Mutating a nanobody against a SnoaL-like protein

The nanobody covered a surface of helices, strands and loops on its target, a SnoaL-like domain-containing protein from Nocardioides. That surface was rich in glutamine, with scattered hydrophobic and charged side chains. All structures and changes in binding were predicted by computation, and none was confirmed by measurement.

Target sequence: MERAAYETAVVEYDAFIKRSDAFYAAGETTVEAKRFFQRYAVDWSIAWGNLAQVANNGITVGGTTRTVWTKPRSIKLGADLGDVIVVRRCLDESGRVIKQNGKTVDQPQFDEPHVYTIRLEKRPEEDRWRSGIAEQGQTC

Starting nanobody: QVQLQESGGGLVQAGGSLRLSCAASGSIFSFNSATWYRQAPGKQREWVATMIREEDTEYASSVEGRFTLSRDNAKNTVYLQMNSLKPEDTAVYYCNLSFSGYGYWGQGTQVTVSS

In silico complex, binder last:
């Protein structure tokens, strides 16, 4: 039960991040991006606002990432307010290409892999997992 | 445009304390994490401590129990309180405020701990 929920949530998080990364690579605030975050993000206004800040400053976040490992931090199923899984992921972001106004900019925090903590929520009336903001922590 | 300024570094004797500040100028809306890094001459930049949005803090094992992160939202400032300083804490300390795929960096502040 917990293993199946965790595996499903991670698959849906990977799909979320793939779509979110595409919006950041384009660096544009669109109706499509807003609707996407409204449907799939835990805190949609924060997620959409982060994209808007990137876009308003002429920033694009392209390139590639590599997942080194993913582990559950906690799995809490069956609460009155729904299911919550907290995931930790070691992510190698050295392949990211960050541009501002068309010029590549140095972002040293991507030089080494870091652990990210992500909160995933499945609300009682919903048939999908929502993704929280990935919060950068220690190197790994 | 957001700009970060680190301050509070300096020369201190071993066993002493310093408080580093990382002040953001301009409008900054919520960030995912606030992180301090340090880099000693000839060494790789190393992670020191992170404050995660939900007020979880994490520390490198080399500083845990001695360093404390805090935040003053009214001043838009993040602090690193460094106690019981050791010569091996000597480095340039950098603040990073990051969110999804981008981060703001300061210029660094020098901390020198003499024996």
């Amino acid at each position: 039960m917990e293993r199946a929920a965790y595996e499903t949530a991670v698959v849906e998080y990977d799909a979320f991040i793939k779509r979110s990364d595409a919006f950041y690579a384009a660096g544009e605030t669109t109706v499509e991006a807003k609707r996407f975050f409204q449907r799939y993000a835990v805190d949609w206004s924060i997620a959409w606002g982060n994209l808007a800040q990137v876009a308003n400053n002429g920033i694009t976040v392209g390139g590639t990432t590599r997942t080194v490992w993913t582990k559950p931090r906690s799995i809490k199923l069956g609460a009155d307010l729904g299911d919550v899984i907290v995931v930790r992921r070691c992510l190698d972001e050295s392949g990211r290409v960050i541009k501002q106004n068309g010029k590549t900019v140095d972002q040293p925090q991507f030089d080494e892999p870091h652990v990210y903590t992500i909160r995933l929520e499945k609300r009682p009336e919903e048939d999908r997992w929502r993704s929280g903001i990935a919060e950068q922590g220690q190197t790994c | 445009q957001v700009q970060l300024q680190e301050s509070g570094g300096g020369l201190v004797q071993a066993g002493g304390s310093l408080r580093l500040s990382c002040a953001a100028s301009g409008s900054i809306f919520s960030f995912n994490s606030a992180t301090w890094y340090r880099q000693a001459p000839g060494k790789q930049r190393e992670w020191v401590a992170t404050m995660i949005r939900e007020e979880d803090t994490e520390y490198a094992s080399s500083v845990e129990g001695r360093f404390t992160l805090s935040r003053d939202n009214a001043k838009n400032t993040v602090y690193l309180q460094m106690n019981s300083l050791k010569p091996e804490d000597t480095a340039v300390y950098y603040c990073n405020l990051s969110f999804s795929g981008y981060g703001y960096w300061g210029q660094g502040t020098q901390v020198t701990v003499s024996s």

Residues are numbered sequentially along each chain, without an antibody scheme. Every mutation was made in the binder, on the best design so far, called the baseline.

1. Ile52Glu, in CDR2, weakened the predicted association relative to the baseline. Ile52 had rested against target Glu135, whereas the mutant could not be placed reliably. Repulsion between two neighbouring carboxylates was a likely cause.

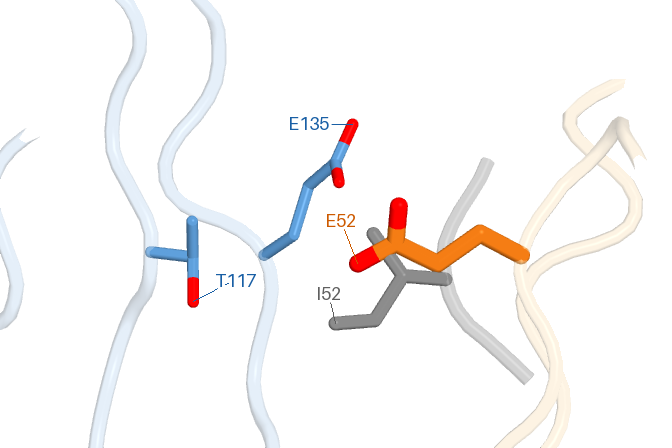
Ile52Glu overlaid on the earlier pose, with the old side chain gray, the new one orange and target Thr117 and Glu135 blue. These views use one predicted model apiece and draw its polar contacts as dashes; only those that persist from model to model count as bonds in the text.

2. When Ile52Gln was introduced, the modelled complex was tighter. Glutamine kept the packing against target Glu135 and hydrogen-bonded to its backbone and to target Thr117, suggesting that a neutral amide suited this acidic spot. Binder Arg45 and Arg53 also gained hydrogen bonds, although Trp47 lost contact with target Gly137. This mutant became the baseline.

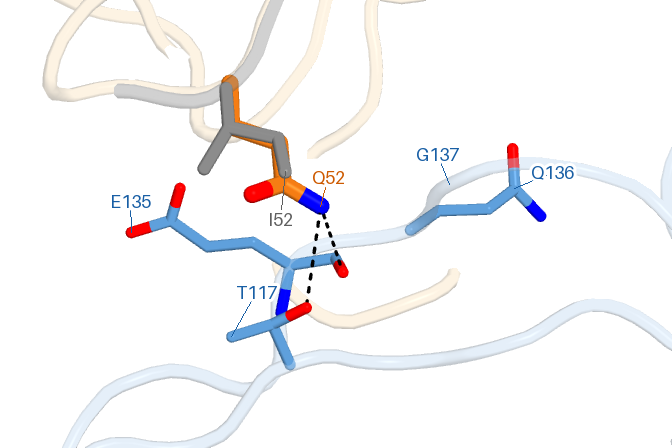
Ile52Gln with target Thr117, Glu135, Gln136 and Gly137.

3. With Ser33Arg in CDR1, the baseline was expected to remain the better binder by far. Ser33 had only grazed target Gln136, and no dependable binding mode emerged with arginine. The long, charged side chain may have had too little room.

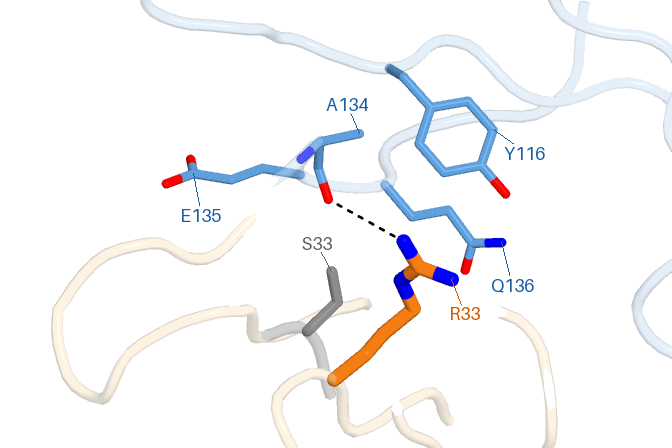
Ser33Arg with target Tyr116, Glu135 and Gln136.

4. Against the baseline, the CDR3 mutant Gly101Ala lost heavily on predicted affinity. Gly101 had made marginal contact with target Phe110, yet adding a methyl group left the complex poorly defined. The loop perhaps needed a backbone conformation or a close fit that only glycine allowed.

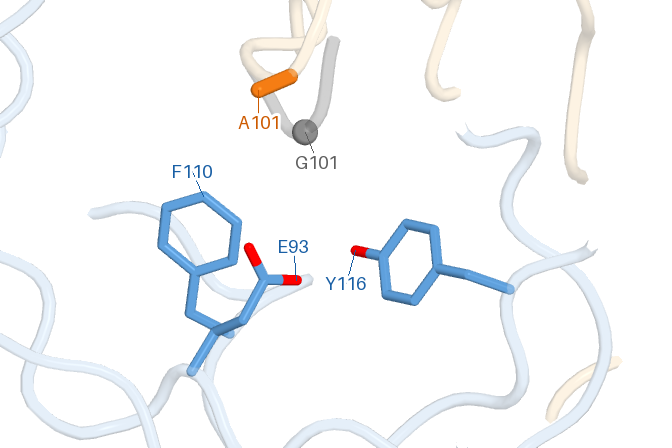
Gly101Ala with target Glu93, Phe110 and Tyr116.

5. For the CDR3 pair Phe99Gln and Tyr104Thr, computed affinity fell sharply. Phe99 had brushed target Asn50 and Gln53, and Tyr104 had brushed target Gln53, Asn57 and Ile59. Such light contacts did not explain why the mutant lacked a reliable pose, and neither mutation could be blamed alone.

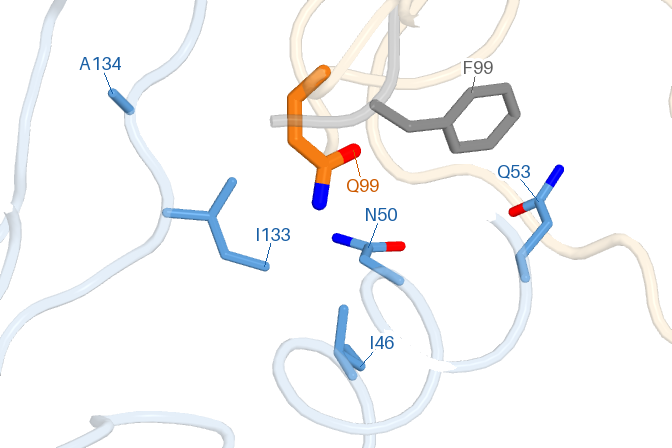
Phe99Gln with target Asn50, Gln53 and Ile133.

6. Tyr102Ser greatly weakened the predicted association. This CDR3 ring had lain against target Ile59, Ile98 and Gln107, and without it the binder's placement became uncertain. Serine was probably too small and polar to cover the isoleucines.

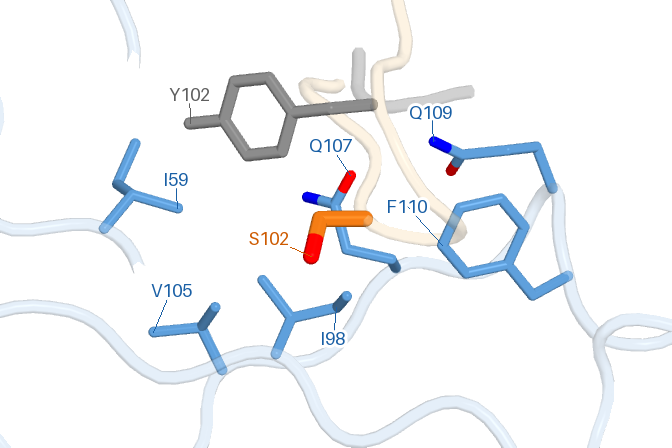
Tyr102Ser overlaid on the earlier pose, with target Ile59, Ile98 and Gln107.

7. When Asn32His was introduced in CDR1, the modelled complex was about as tight as before. Histidine preserved the packing against target Ile133 and also reached Ile46. Binder Arg53 gained a salt bridge to target Asp43, while binder Gln52 lost its hydrogen bond to target Thr117. Gains and losses may have cancelled, and Asn32 stayed.

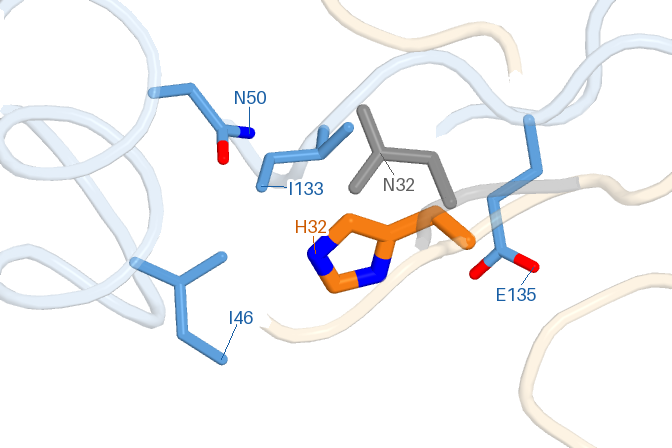
Asn32His with target Ile46, Asn50 and Ile133.

8. With Arg53Gly and Glu58Leu together in CDR2, the baseline was predicted to be much the better binder. Arg53 had touched target Ile46 and held Glu135 through a salt bridge and a backbone hydrogen bond. Glu58 had paired with target Arg88 and bonded to the Gln138 backbone. Losing these complementary charges plausibly left the mutant without a settled pose, although the two effects could not be separated.

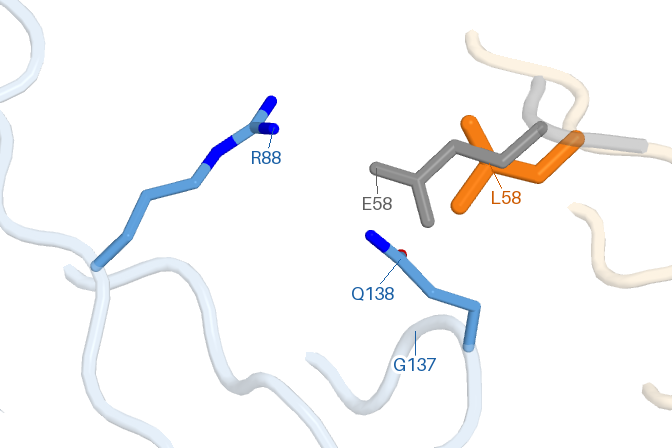
Glu58Leu with target Arg88, Gly137 and Gln138.

9. Against the baseline, Asn32Leu lost by a wide margin on computed affinity. Asn32 had leaned on target Ile133, but leucine gave no trustworthy complex despite that hydrophobic neighbour. Since histidine had been tolerated, the position seemed to need a polar or planar side chain.

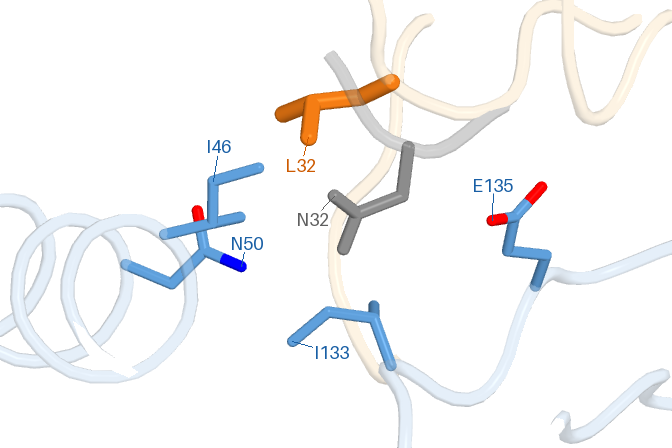
Asn32Leu overlaid on the earlier pose, with target Asn50 and Ile133.

10. For the CDR3 mutant Ser98Asp, predicted affinity fell. Serine had skimmed target Gln136, whereas aspartate found no lasting partner. Hydrogen bonds from binder Arg45 to the target Pro108 backbone and from binder Gln52 to target Thr117 also disappeared. An unpaired charge, costly to strip of water, may have unsettled the interface.

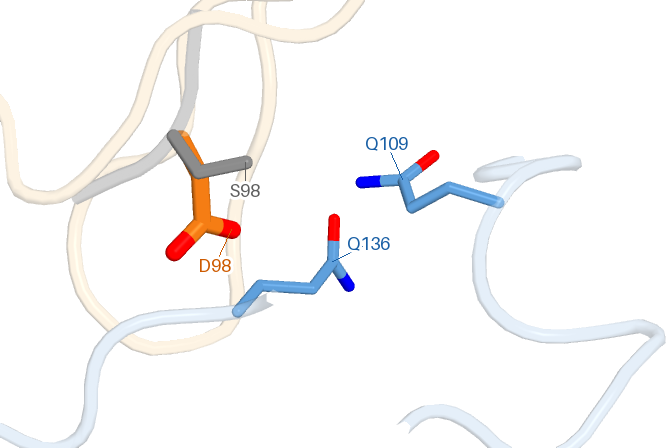
Ser98Asp with target Gln109 and Gln136.

11. Phe99Leu strengthened the predicted association relative to the baseline. Where the ring had scarcely reached target Asn50 and Gln53, leucine nestled against Gln53. Its branched shape apparently fitted this helix better, even though binder Gln52 lost its bond to target Thr117. Leu99 was carried forward.

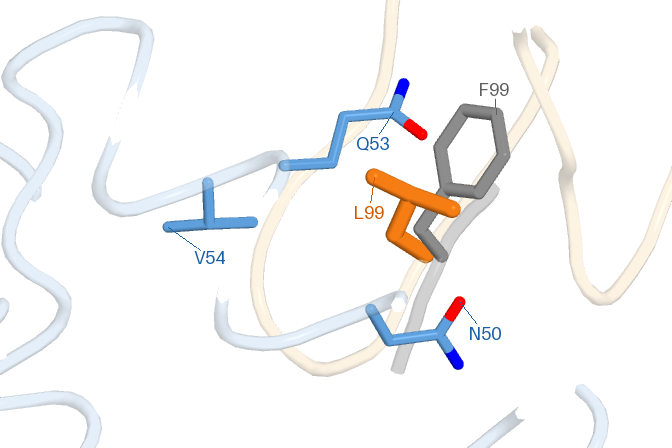
Phe99Leu with target Asn50, Gln53 and Val54.

12. When Ser33Phe and Ser100Arg were introduced, the modelled complex was far weaker. In this baseline, Ser33 had packed against target Gln136 and hydrogen-bonded to its backbone, while Ser100 in CDR3 had sat against target Tyr24. The mutant had no convincing pose, possibly because one or both bulky replacements crowded the interface.

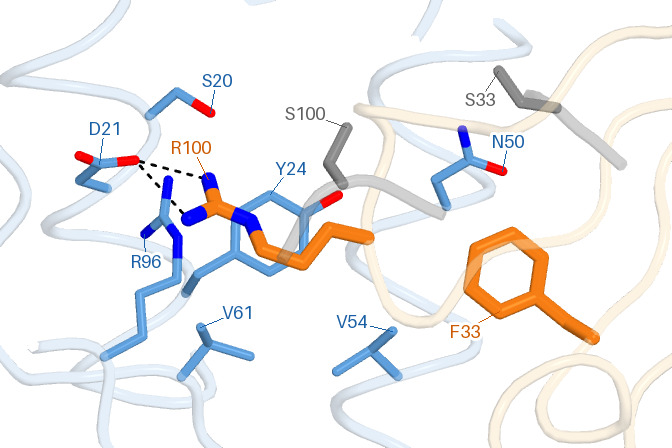
Ser100Arg and Ser33Phe with target Asp21, Tyr24, Asn50 and Arg96.

13. With Gln52Phe, the baseline was expected to be outperformed as a binder. Glutamine's hydrogen bonds to the backbone of target Glu135 and Gln136 were lost, but the ring lay across both Glu135 and Gly137. Binder Ser33 also lost its packing on target Gln136, and binder Glu58 its bond to target Gln138. Glycine leaves a strand's backbone exposed, and covering it with a flat ring may have outweighed these losses. Phe52 entered the baseline.

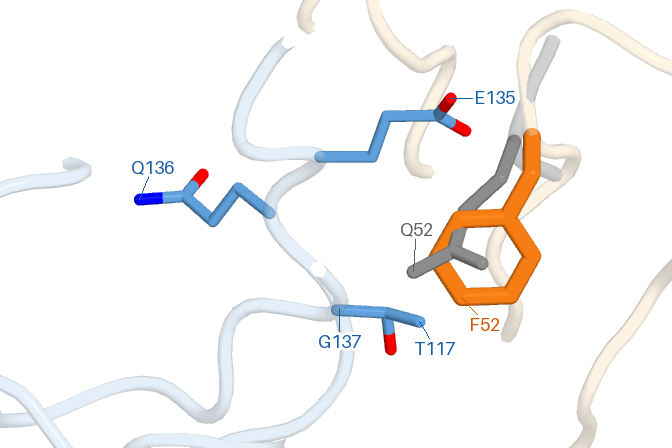
Gln52Phe with target Glu135, Gln136 and Gly137.

14. Against the baseline, Leu99Gly lost badly on predicted affinity. Packing against target Gln53 vanished and the binder shifted, leaving Gly99 in faint contact with target Ile133, Ala134 and Glu135. Binder Asn32, Ser33 and Tyr37 lost hydrogen bonds, although Ser33, Tyr37 and Thr50 formed new contacts. Leucine had probably helped hold the whole interface in register.

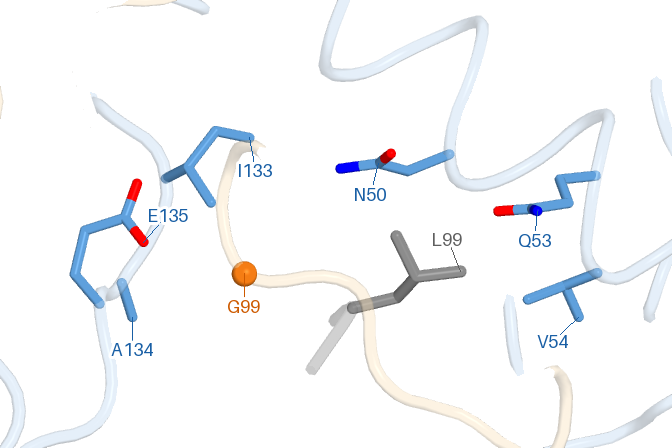
Leu99Gly with target Gln53, Ile133, Ala134 and Glu135.

15. For Ser100Thr combined with Tyr102Trp, computed affinity rose. Threonine met target Tyr24 as serine had, while tryptophan kept the contacts with target Ile59, Ile98 and Gln107 and added Val105. Broader hydrophobic coverage was a plausible reason, but neither mutation was tested alone. Both were carried forward.

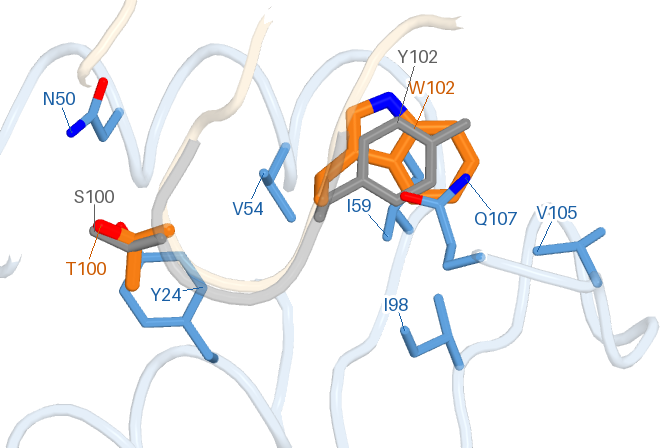
Ser100Thr and Tyr102Trp with target Tyr24, Ile59, Ile98 and Val105.

16. Trp102Thr weakened the predicted association relative to the baseline. Threonine hydrogen-bonded to target Gln107, and binder Gln1 gained a bond to target Asn57, but packing against target Ile59, Ile98 and Val105 was gone. The polar gains apparently did not repay the lost hydrophobic contact, and Trp102 stayed.

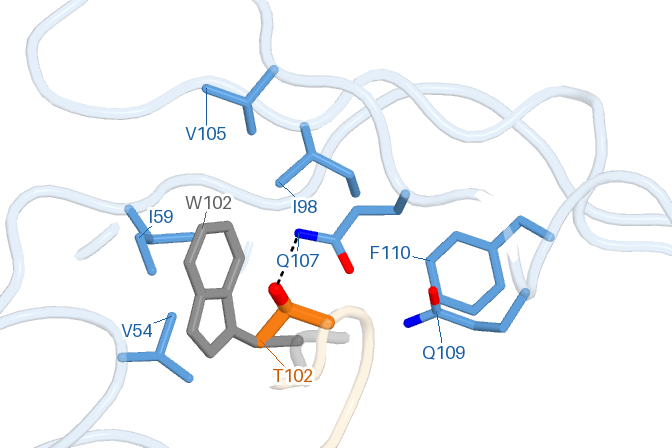
Trp102Thr with target Ile59, Ile98, Val105 and Gln107.

The best design overall was mutant 15, which carried Ile52Phe, Phe99Leu, Ser100Thr and Tyr102Trp relative to the start. It was predicted to bind far better than the starting nanobody, with a confidently modelled interface.

Final nanobody: QVQLQESGGGLVQAGGSLRLSCAASGSIFSFNSATWYRQAPGKQREWVATMFREEDTEYASSVEGRFTLSRDNAKNTVYLQMNSLKPEDTAVYYCNLSLTGWGYWGQGTQVTVSS

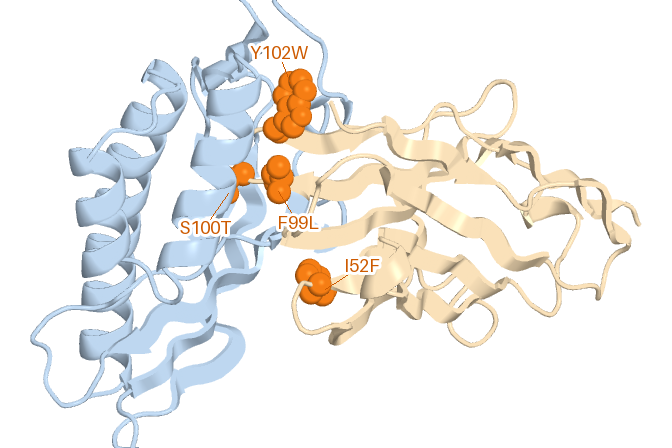
The final complex, with the target pale blue, the binder pale orange and side chains that differ from the start as orange spheres.

In CDR3, the predictions favored a large aromatic at binder position 102 over target Ile59, Ile98 and Val105, leucine at 99 against target Gln53, a small hydroxyl side chain at 100 beside target Tyr24, and glycine at 101. In CDR2, they favored an uncharged residue at 52, best of all phenylalanine over target Glu135 and Gly137. They also favored keeping binder Arg53 and Glu58, tested only as a pair, which in the final model met target Ile46 and Glu135, and target Arg73 and Arg88, respectively. CDR1 did best with asparagine or histidine at 32 and serine at 33. The binder's framework residues Tyr37, Arg45, Trp47 and Trp105 completed the interface but were never varied. The predictions argued against acids at binder positions 52 and 98, bulk at 33, leucine at 32, and small side chains at 99 or 102.